# Side-chain swaps in a minibinder against a HicB-like antitoxin

A glutamate on a short loop marks this site on a bacterial HicB-like antitoxin domain-containing protein. The site also takes in neighboring strands, an aspartate-rich loop and a partly hydrophobic helix face. Every structure and outcome described here was predicted by computation, and none was tested by experiment.

Target sequence: MRDLRQYPFEIHPLSDDDGGGYLISFPDFSECISDGETVEEAIQNGQDALAETIAALESIGQPVPEPGSGGDYSGKFIQRVPKSLHARLAARAKQEGVSMNSLVISFLSESLGKRETA

Starting minibinder, 91 residues: SRNFANPLEGMIVLFEAFRANLSALDEGRPREAEREEYAEVAAEILEQHGDELTEEQREFLESQIRRAAKKKPPKKGLPNLLRFTSELANQ

Co-folded model of the target and the binder:
Amino acid sequence: MRDLRQYPFEIHPLSDDDGGGYLISFPDFSECISDGETVEEAIQNGQDALAETIAALESIGQPVPEPGSGGDYSGKFIQRVPKSLHARLAARAKQEGVSMNSLVISFLSESLGKRETA
Amino acid sequence: SRNFANPLEGMIVLFEAFRANLSALDEGRPREAEREEYAEVAAEILEQHGDELTEEQREFLESQIRRAAKKKPPKKGLPNLLRFTSELANQ
């Protein structure tokens, strides 16, 4: 059982335009954040979010970062998807005669209304 | 409005909207537009594909919409999106 208290965290006040209270984030994980109306609540909610993050990573067979590792989850989303999803995306990209990145960009562009469909 | 062919496409777009929110928050930029887009994408997934989601997946999306209404940043984005993506891909 991991000791969640060993993962460093950062706490920052949220402006009124961001809903007030305090944001907590865990630098060892990409996009593992929560918040609370007090620092104590933010820490408690952060621990809950961290536990869920770890459980989600384990459920998909992804490595859980060690405490203090710093994490390296910069914006390479496609490289971090499950192998079955990656294979389905690759197969569809091949079927359509485009790169996988172009396929994802096409979906995003179509989803945001930036492309006309023929 | 967006039209998703399946809930997986919607989750990918939601992930990118989540990252845009965090980027604006980290940079101290106003993020009302990013917050609204995140909530819109979540609502569009529910409207177009809600019956294809588990109760947990629907509640996740609904909670994010409620958070946006309170101006809160999104939370629990990447790991839940990866898990839900895996679940949807294995159907």

In the starting model, binder helix 1 laid F18, R19 and L22 against that glutamate, target E31. A lysine-rich binder loop reached toward acidic target residues, while P79, L82 and R83 of helix 4 met the target helix. Each trial was made on the running best and compared with it, and swaps were carried forward only when the variant ranked higher. Swaps always refer to binder residues.

## The binder loops and helix 1

Trial 1 made the swap F4S, and the call was that predicted binding fell sharply. Binder F4, in the N-terminal loop, had no lasting contact with the target, yet the serine variant could not be placed reliably. The contacts did not explain this, though the aromatic ring may have supported the binder's own fold.

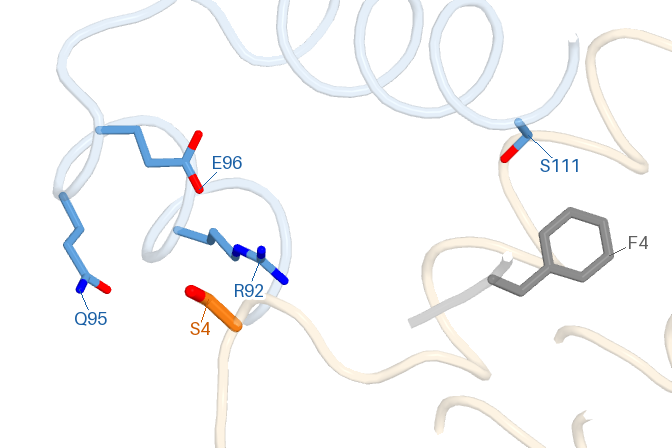
F4S laid onto the earlier pose, with the old side chain gray, the new one orange, and target R92, Q95, E96 and S111 blue. Throughout, dashed lines are the polar contacts of just the one model drawn; the text follows the consensus of the predictions, so the two can differ.

Trial 2 predicted that, should P74V be adopted, the target would be held much more weakly. Binder P74 only grazed target I33, and the valine variant had no dependable binding geometry. Proline restricts the backbone, so it may have shaped the lysine-rich loop for the contacts made by its neighbors.

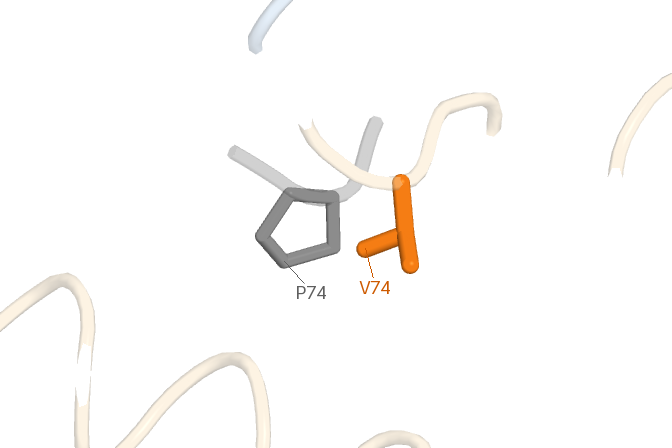
The P74V swap, with no target residue close enough to be drawn.

With E9M/L25V applied in trial 3, binding was presumably reduced. In helix 1, E9 had just brushed target R92, whereas L25 had rested against target D18 and L23. No trustworthy complex emerged. Valine may have been too short to fill the leucine's place, but its effect could not be separated from that of the methionine.

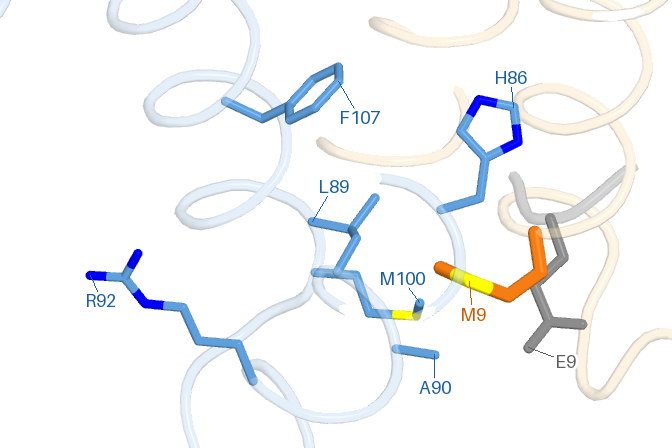
E9M, shown with target residues including L89, R92, M100 and F107.

In trial 4, modeling suggested that, upon K72N/P79T, the binder lost affinity. Loop residue K72 had formed salt bridges with target D35 and E37 and hydrogen bonds to the backbone of target G19 and G20, while binder P79 had leaned on target T53. The variant's placement was uncertain. Asparagine lacks the charge and reach of lysine, a plausible cost here, although either swap could have been responsible.

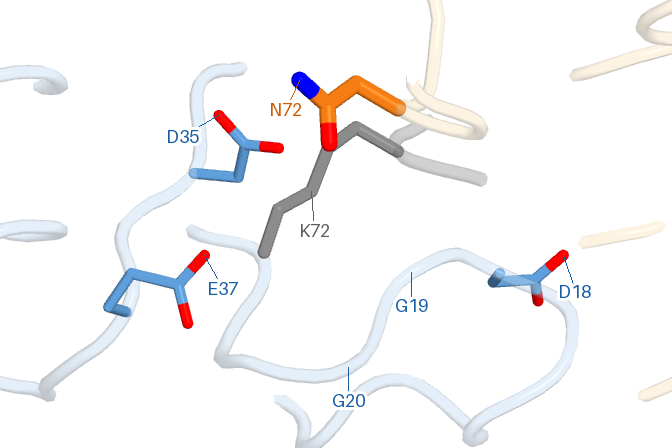
K72N beside target G19, G20, D35 and E37.

## The binder helices and the acidic loops

For P79K alone, in trial 5, the call was a steep drop in predicted binding. A compact ring against target T53 gave way to a long, charged chain, and no reliable arrangement of the partners resulted. Even with acidic target E52 nearby, this part of helix 4 seemed to need the shape of proline more than a positive charge.

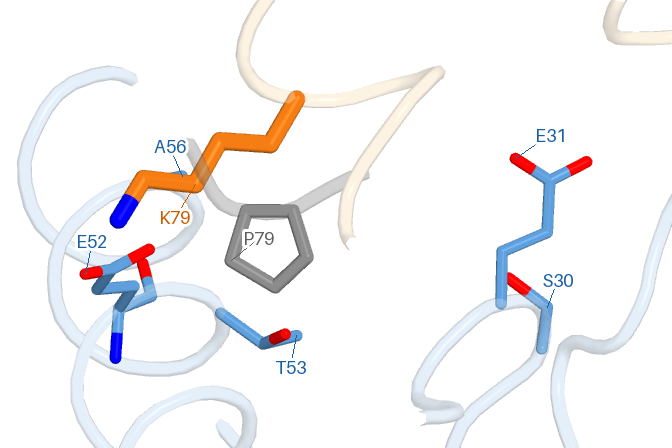
P79K with target E31, E52, T53 and A56.

Were L25Y/R67K adopted, trial 6 predicted, the target would be held more weakly. Binder L25 had touched target D18 and L23, and R67 in helix 3 had paired with target D35. The variant did not settle convincingly on the target. Tyrosine may have crowded the leucine's site, or lysine may have kept the charge of arginine without matching its geometry.

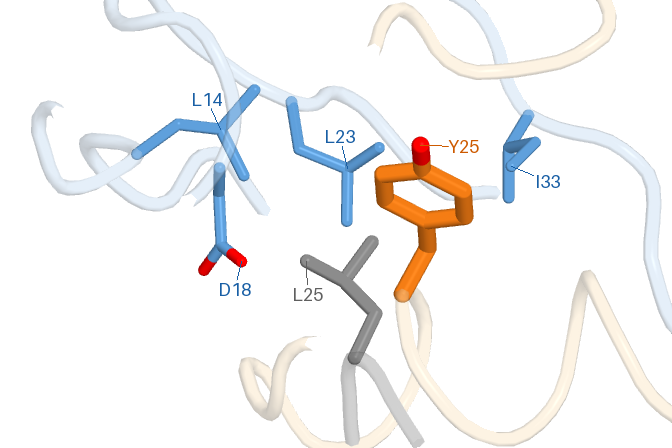
L25Y among target L14, D18, L23 and I33.

With L8D/K71R applied in trial 7, binding was expected to be greatly reduced. L8 in helix 1 had made a hydrophobic contact with target L85, and loop residue K71 had lain against target D17. The new complex was too uncertain to interpret. A carboxylate in place of leucine was the harsher chemical change, but neither swap was tested alone. The starting design remained the running best.

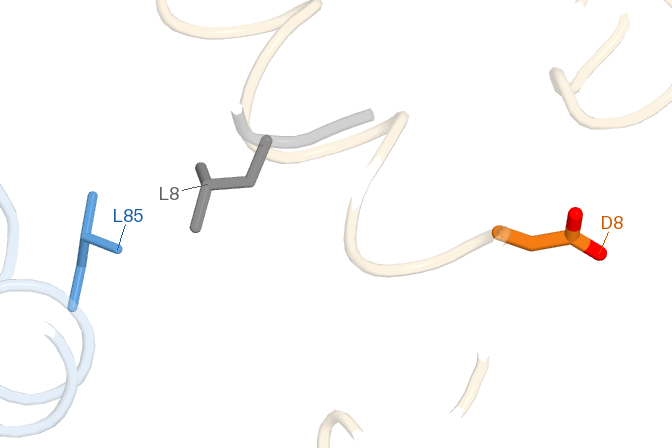
L8D laid onto the earlier pose, next to target L85.

## Around target E31 and I33

In trial 8, modeling suggested that, upon F18Y/K71N, the binder gained a great deal of affinity. In helix 1, F18 had simply rested on target E31, whereas Y18 formed a hydrogen bond to its backbone. Tyrosine keeps the ring and adds a hydroxyl, which suits a loop with an available peptide group. Binder position 71 meanwhile moved its contact from target D17 to D18.

The binder also shifted. Its L78 gained contact with target C32 and T53, its K75 left target I33 and S34 for N45, and its K72 lost the salt bridge to target D35. The new hydrogen bond offered a plausible explanation, but the gain belonged to the pair, and both swaps entered the running best.

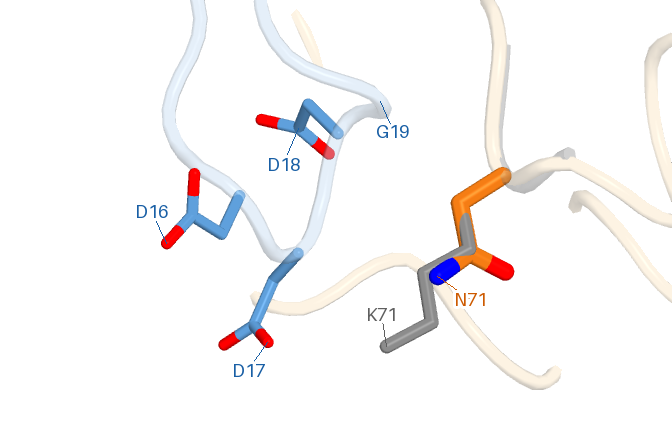
K71N near target D16, D17, D18 and G19, with the old binder laid onto the new pose.

The call for L22V in trial 9 was that predicted binding went up, and the swap was carried forward. This helix 1 valine touched target E31 and I33, just as leucine had. The binder shifted again, bringing its Y18 against target E31 and its N71 against target D17. The shorter side chain may have let its neighbors sit closer while preserving its own contacts.

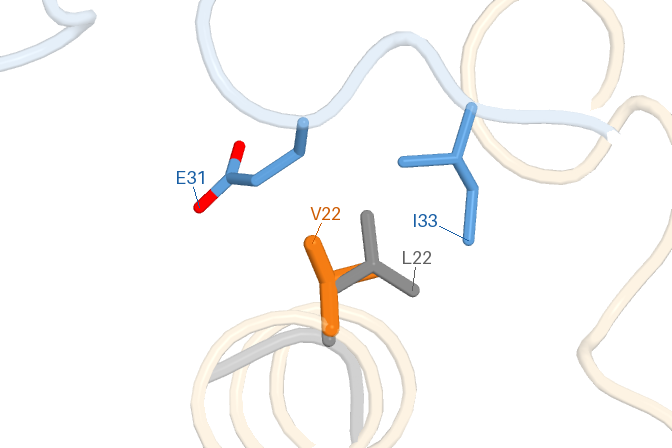
L22V by target E31 and I33, with the old binder laid onto the new pose.

## The target helix and strands

Trial 10 predicted that, should K72L/L82A be adopted, the target would be held far more weakly. Binder K72 had bonded to the backbone of target G19 and paired with target E37, while L82 in helix 4 had covered target A56, L57 and I60. No credible bound arrangement remained. Leucine cannot make the polar contacts of lysine, and alanine covers little hydrophobic surface, so both swaps may have contributed.

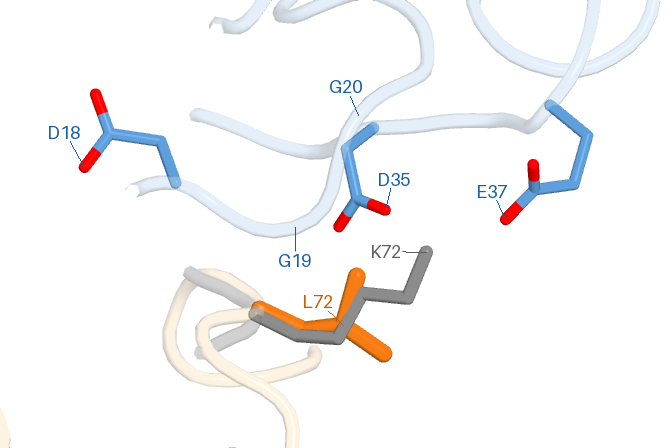
K72L laid onto the earlier pose, with target G19, G20, D35 and E37.

With P79M applied in trial 11, binding was presumably much reduced. Proline had sat against target E52 and T53, whereas methionine met E52 and A56. The binder moved, and contacts were lost between its R19 and target E31, its R31 and target D18, and its L78 and target C32. As with lysine, a longer chain seemed a poor substitute for the ring, here disturbing even distant parts of the interface.

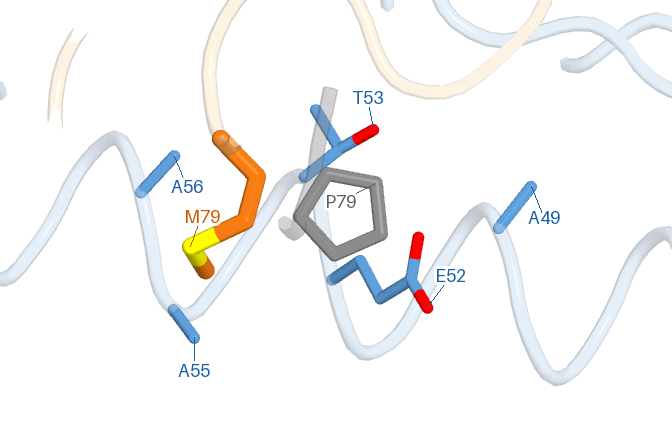
P79M against target A49, E52, T53 and A56.

In trial 12, modeling suggested that, upon V22F/R67H, the binder lost much of its affinity. Binder V22 had touched target E31 and I33, and R67 had formed a salt bridge with target D35. The variant could not be positioned with any certainty. A bulky ring may have been unwelcome where valine had outperformed leucine, and histidine is shorter than arginine and usually uncharged.

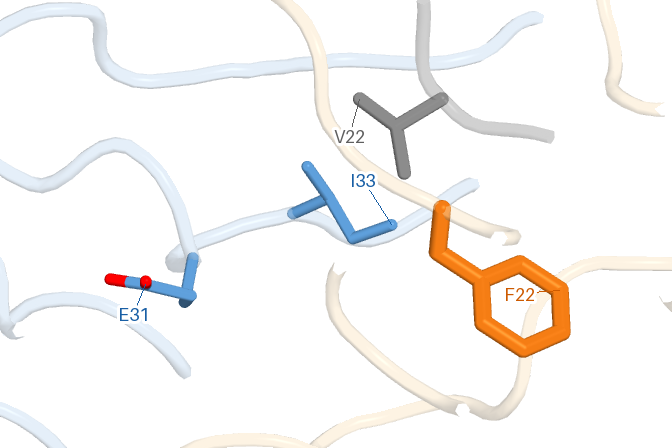
V22F beside target E31 and I33.

For R67H/N90R in trial 13, the call was that predicted binding went down. H67 lost the salt bridge to target D35, and position 90 in helix 4 made no persistent contact as either residue. Binder N71 also lost a backbone hydrogen bond with target G19, and binder L82 lost touch with target I60. The missing charge pair was the likelier cause. The milder decline than in trial 12 hinted that F22 had added a cost of its own there.

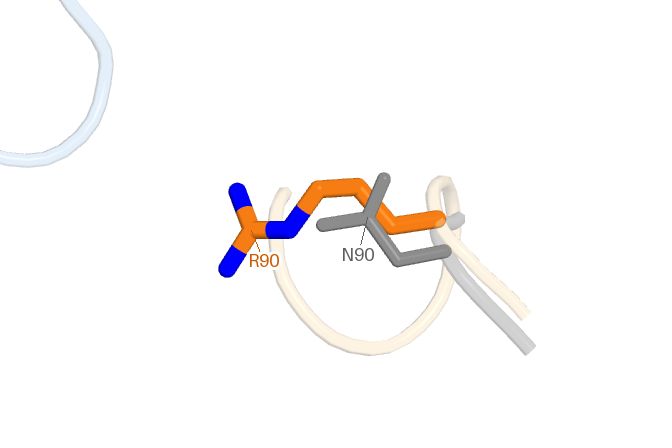
N90R, with the old binder laid onto the new pose and no target residue near enough to be drawn.

## The aspartate-rich loop and nearby contacts

Were R31A/N71K adopted, trial 14 predicted, the target would be held more tightly, and this variant became the running best. Binder loop residue R31 gave up its salt bridge to target D18, but A31 bonded to that aspartate through its backbone. K71, the starting residue restored, kept the contact with target D17 and the backbone hydrogen bond with target G19.

Elsewhere, R35 of binder helix 2 formed a salt bridge with target D18 and a hydrogen bond to the backbone of target D17, and binder D26 bonded to target S25. Removing one arginine may have made room for another, although neither swap was isolated.

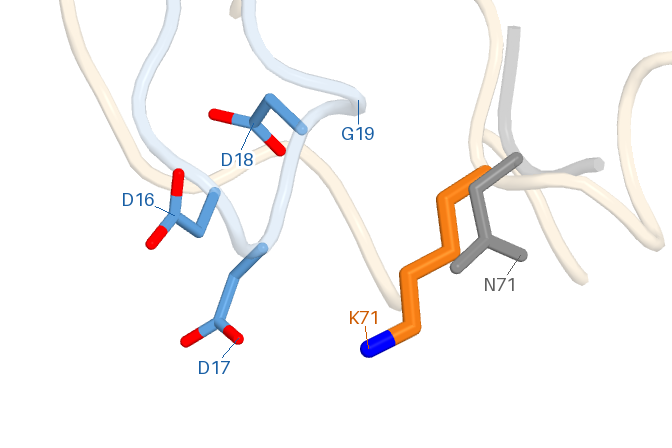
N71K alongside target D16, D17, D18 and G19.

With K71Q/L82F applied in trial 15, binding was expected to be sharply reduced. Q71 kept the backbone bond with target G19 but no longer lay against target D17. F82 still met target L57 and I60 but exchanged A56 for T53, and binder D26 lost its bond to target S25. The cause could have been lost charge beside the acidic loop, excess bulk against the helix, or both.

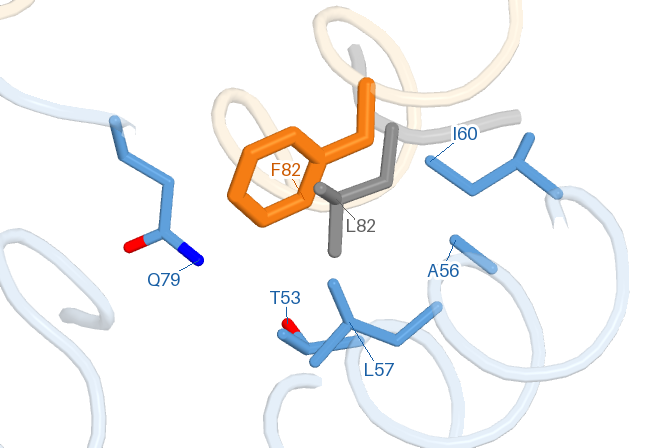
L82F with target T53, A56, L57 and I60.

In trial 16, modeling suggested that, upon E9G/A31I, the binder suffered a large loss of affinity. Position 9 had no stable target contact before or after. I31 kept the backbone bond to target D18 and also pressed against it, and binder K72 gained contact with target G19. However, binder Y18, L25 and D26 each lost a contact, with target E31, D18 and S25 respectively. Isoleucine may have nudged helix 1 away, or the flexible glycine may have destabilized it.

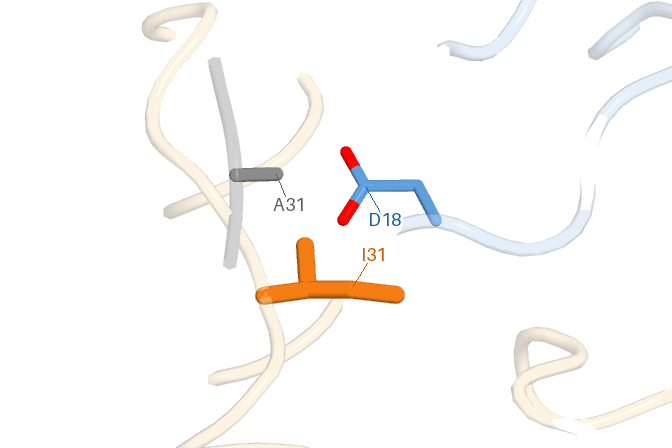
A31I next to target D18.

## Helix 1 and the interface rim

The call for R19Y in trial 17 was that predicted binding stayed about flat, so the running best kept its arginine. Y19 in helix 1 gave up the salt bridge to target E31 but still rested on that residue and also reached target K83. The binder shifted, and its L78 lost contact with target E31. The added packing may have offset these losses.

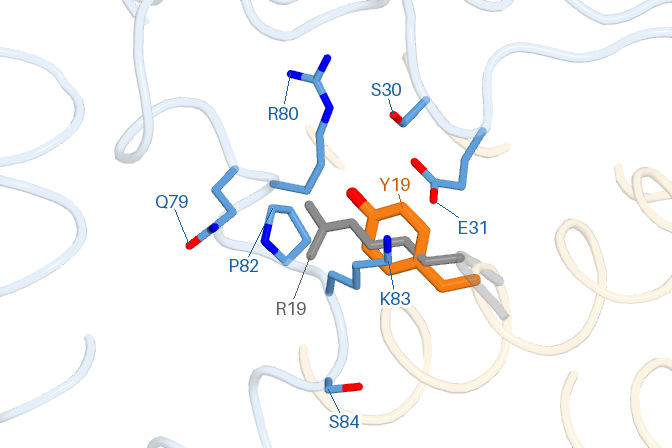
R19Y with target residues including S30, E31, P82 and K83.

Trial 18 predicted that, should E9R/E37R be adopted, the target would be held more weakly, and the swaps were set aside. Neither binder glutamate had a steady partner on the target. R9 merely skimmed target V98, and R37 in helix 2 found no lasting contact. The contacts did not account for the decline, although reversing both charges might have upset interactions within the binder.

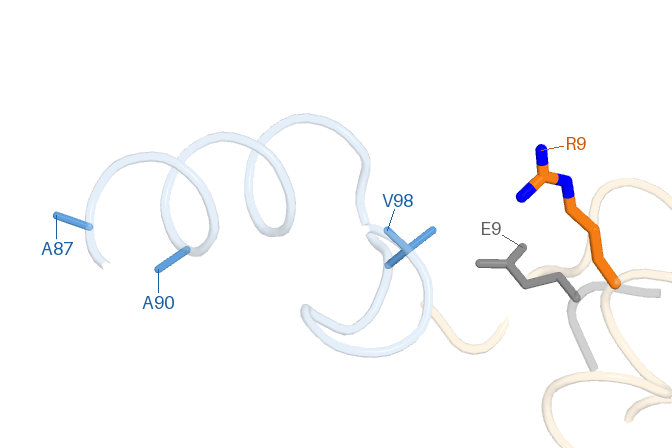
E9R near target A87, A90 and V98.

## The whole interface

The best design overall came from trial 14 and ranked far above the start, with a confidently predicted interface. It carried F18Y/L22V/R31A, position 71 having returned to lysine.

Final sequence: SRNFANPLEGMIVLFEAYRANVSALDEGRPAEAEREEYAEVAAEILEQHGDELTEEQREFLESQIRRAAKKKPPKKGLPNLLRFTSELANQ

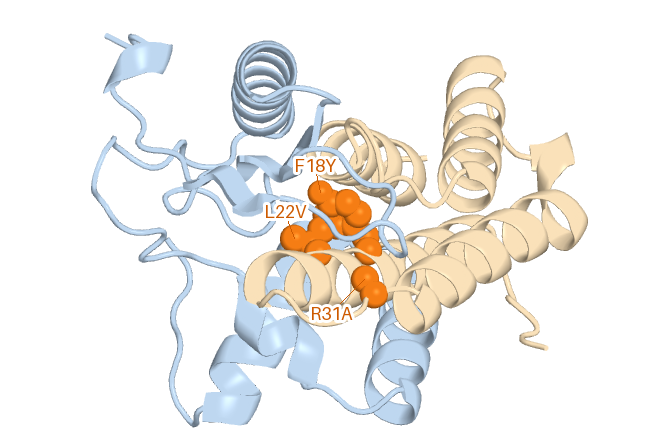
The whole final complex, with the target pale blue, the binder pale orange and the side chains changed by F18Y/L22V/R31A as orange spheres.

Around target E31 and I33, the predictions favored a binder with a hydrogen-bonding ring at 18 and a small hydrophobic side chain at 22, while position 19 accepted arginine or tyrosine. Toward the acidic residues, they favored designs with basic R35, R67, K71 and K72, a small residue at 31, and L25 and D26 reaching target L23 and S25. Along the target helix, they favored proline at 79 between leucines at 78 and 82. Several of these preferences rested on paired swaps or on modeled contacts alone.

The predictions argued against long side chains at 79 and against giving up F4 or P74, despite how little those two touched the target. Paired swaps further cautioned against an acid at 8, aromatic bulk at 22, 25 or 82, alanine at 82, and loss of positive charge at 67 or 72.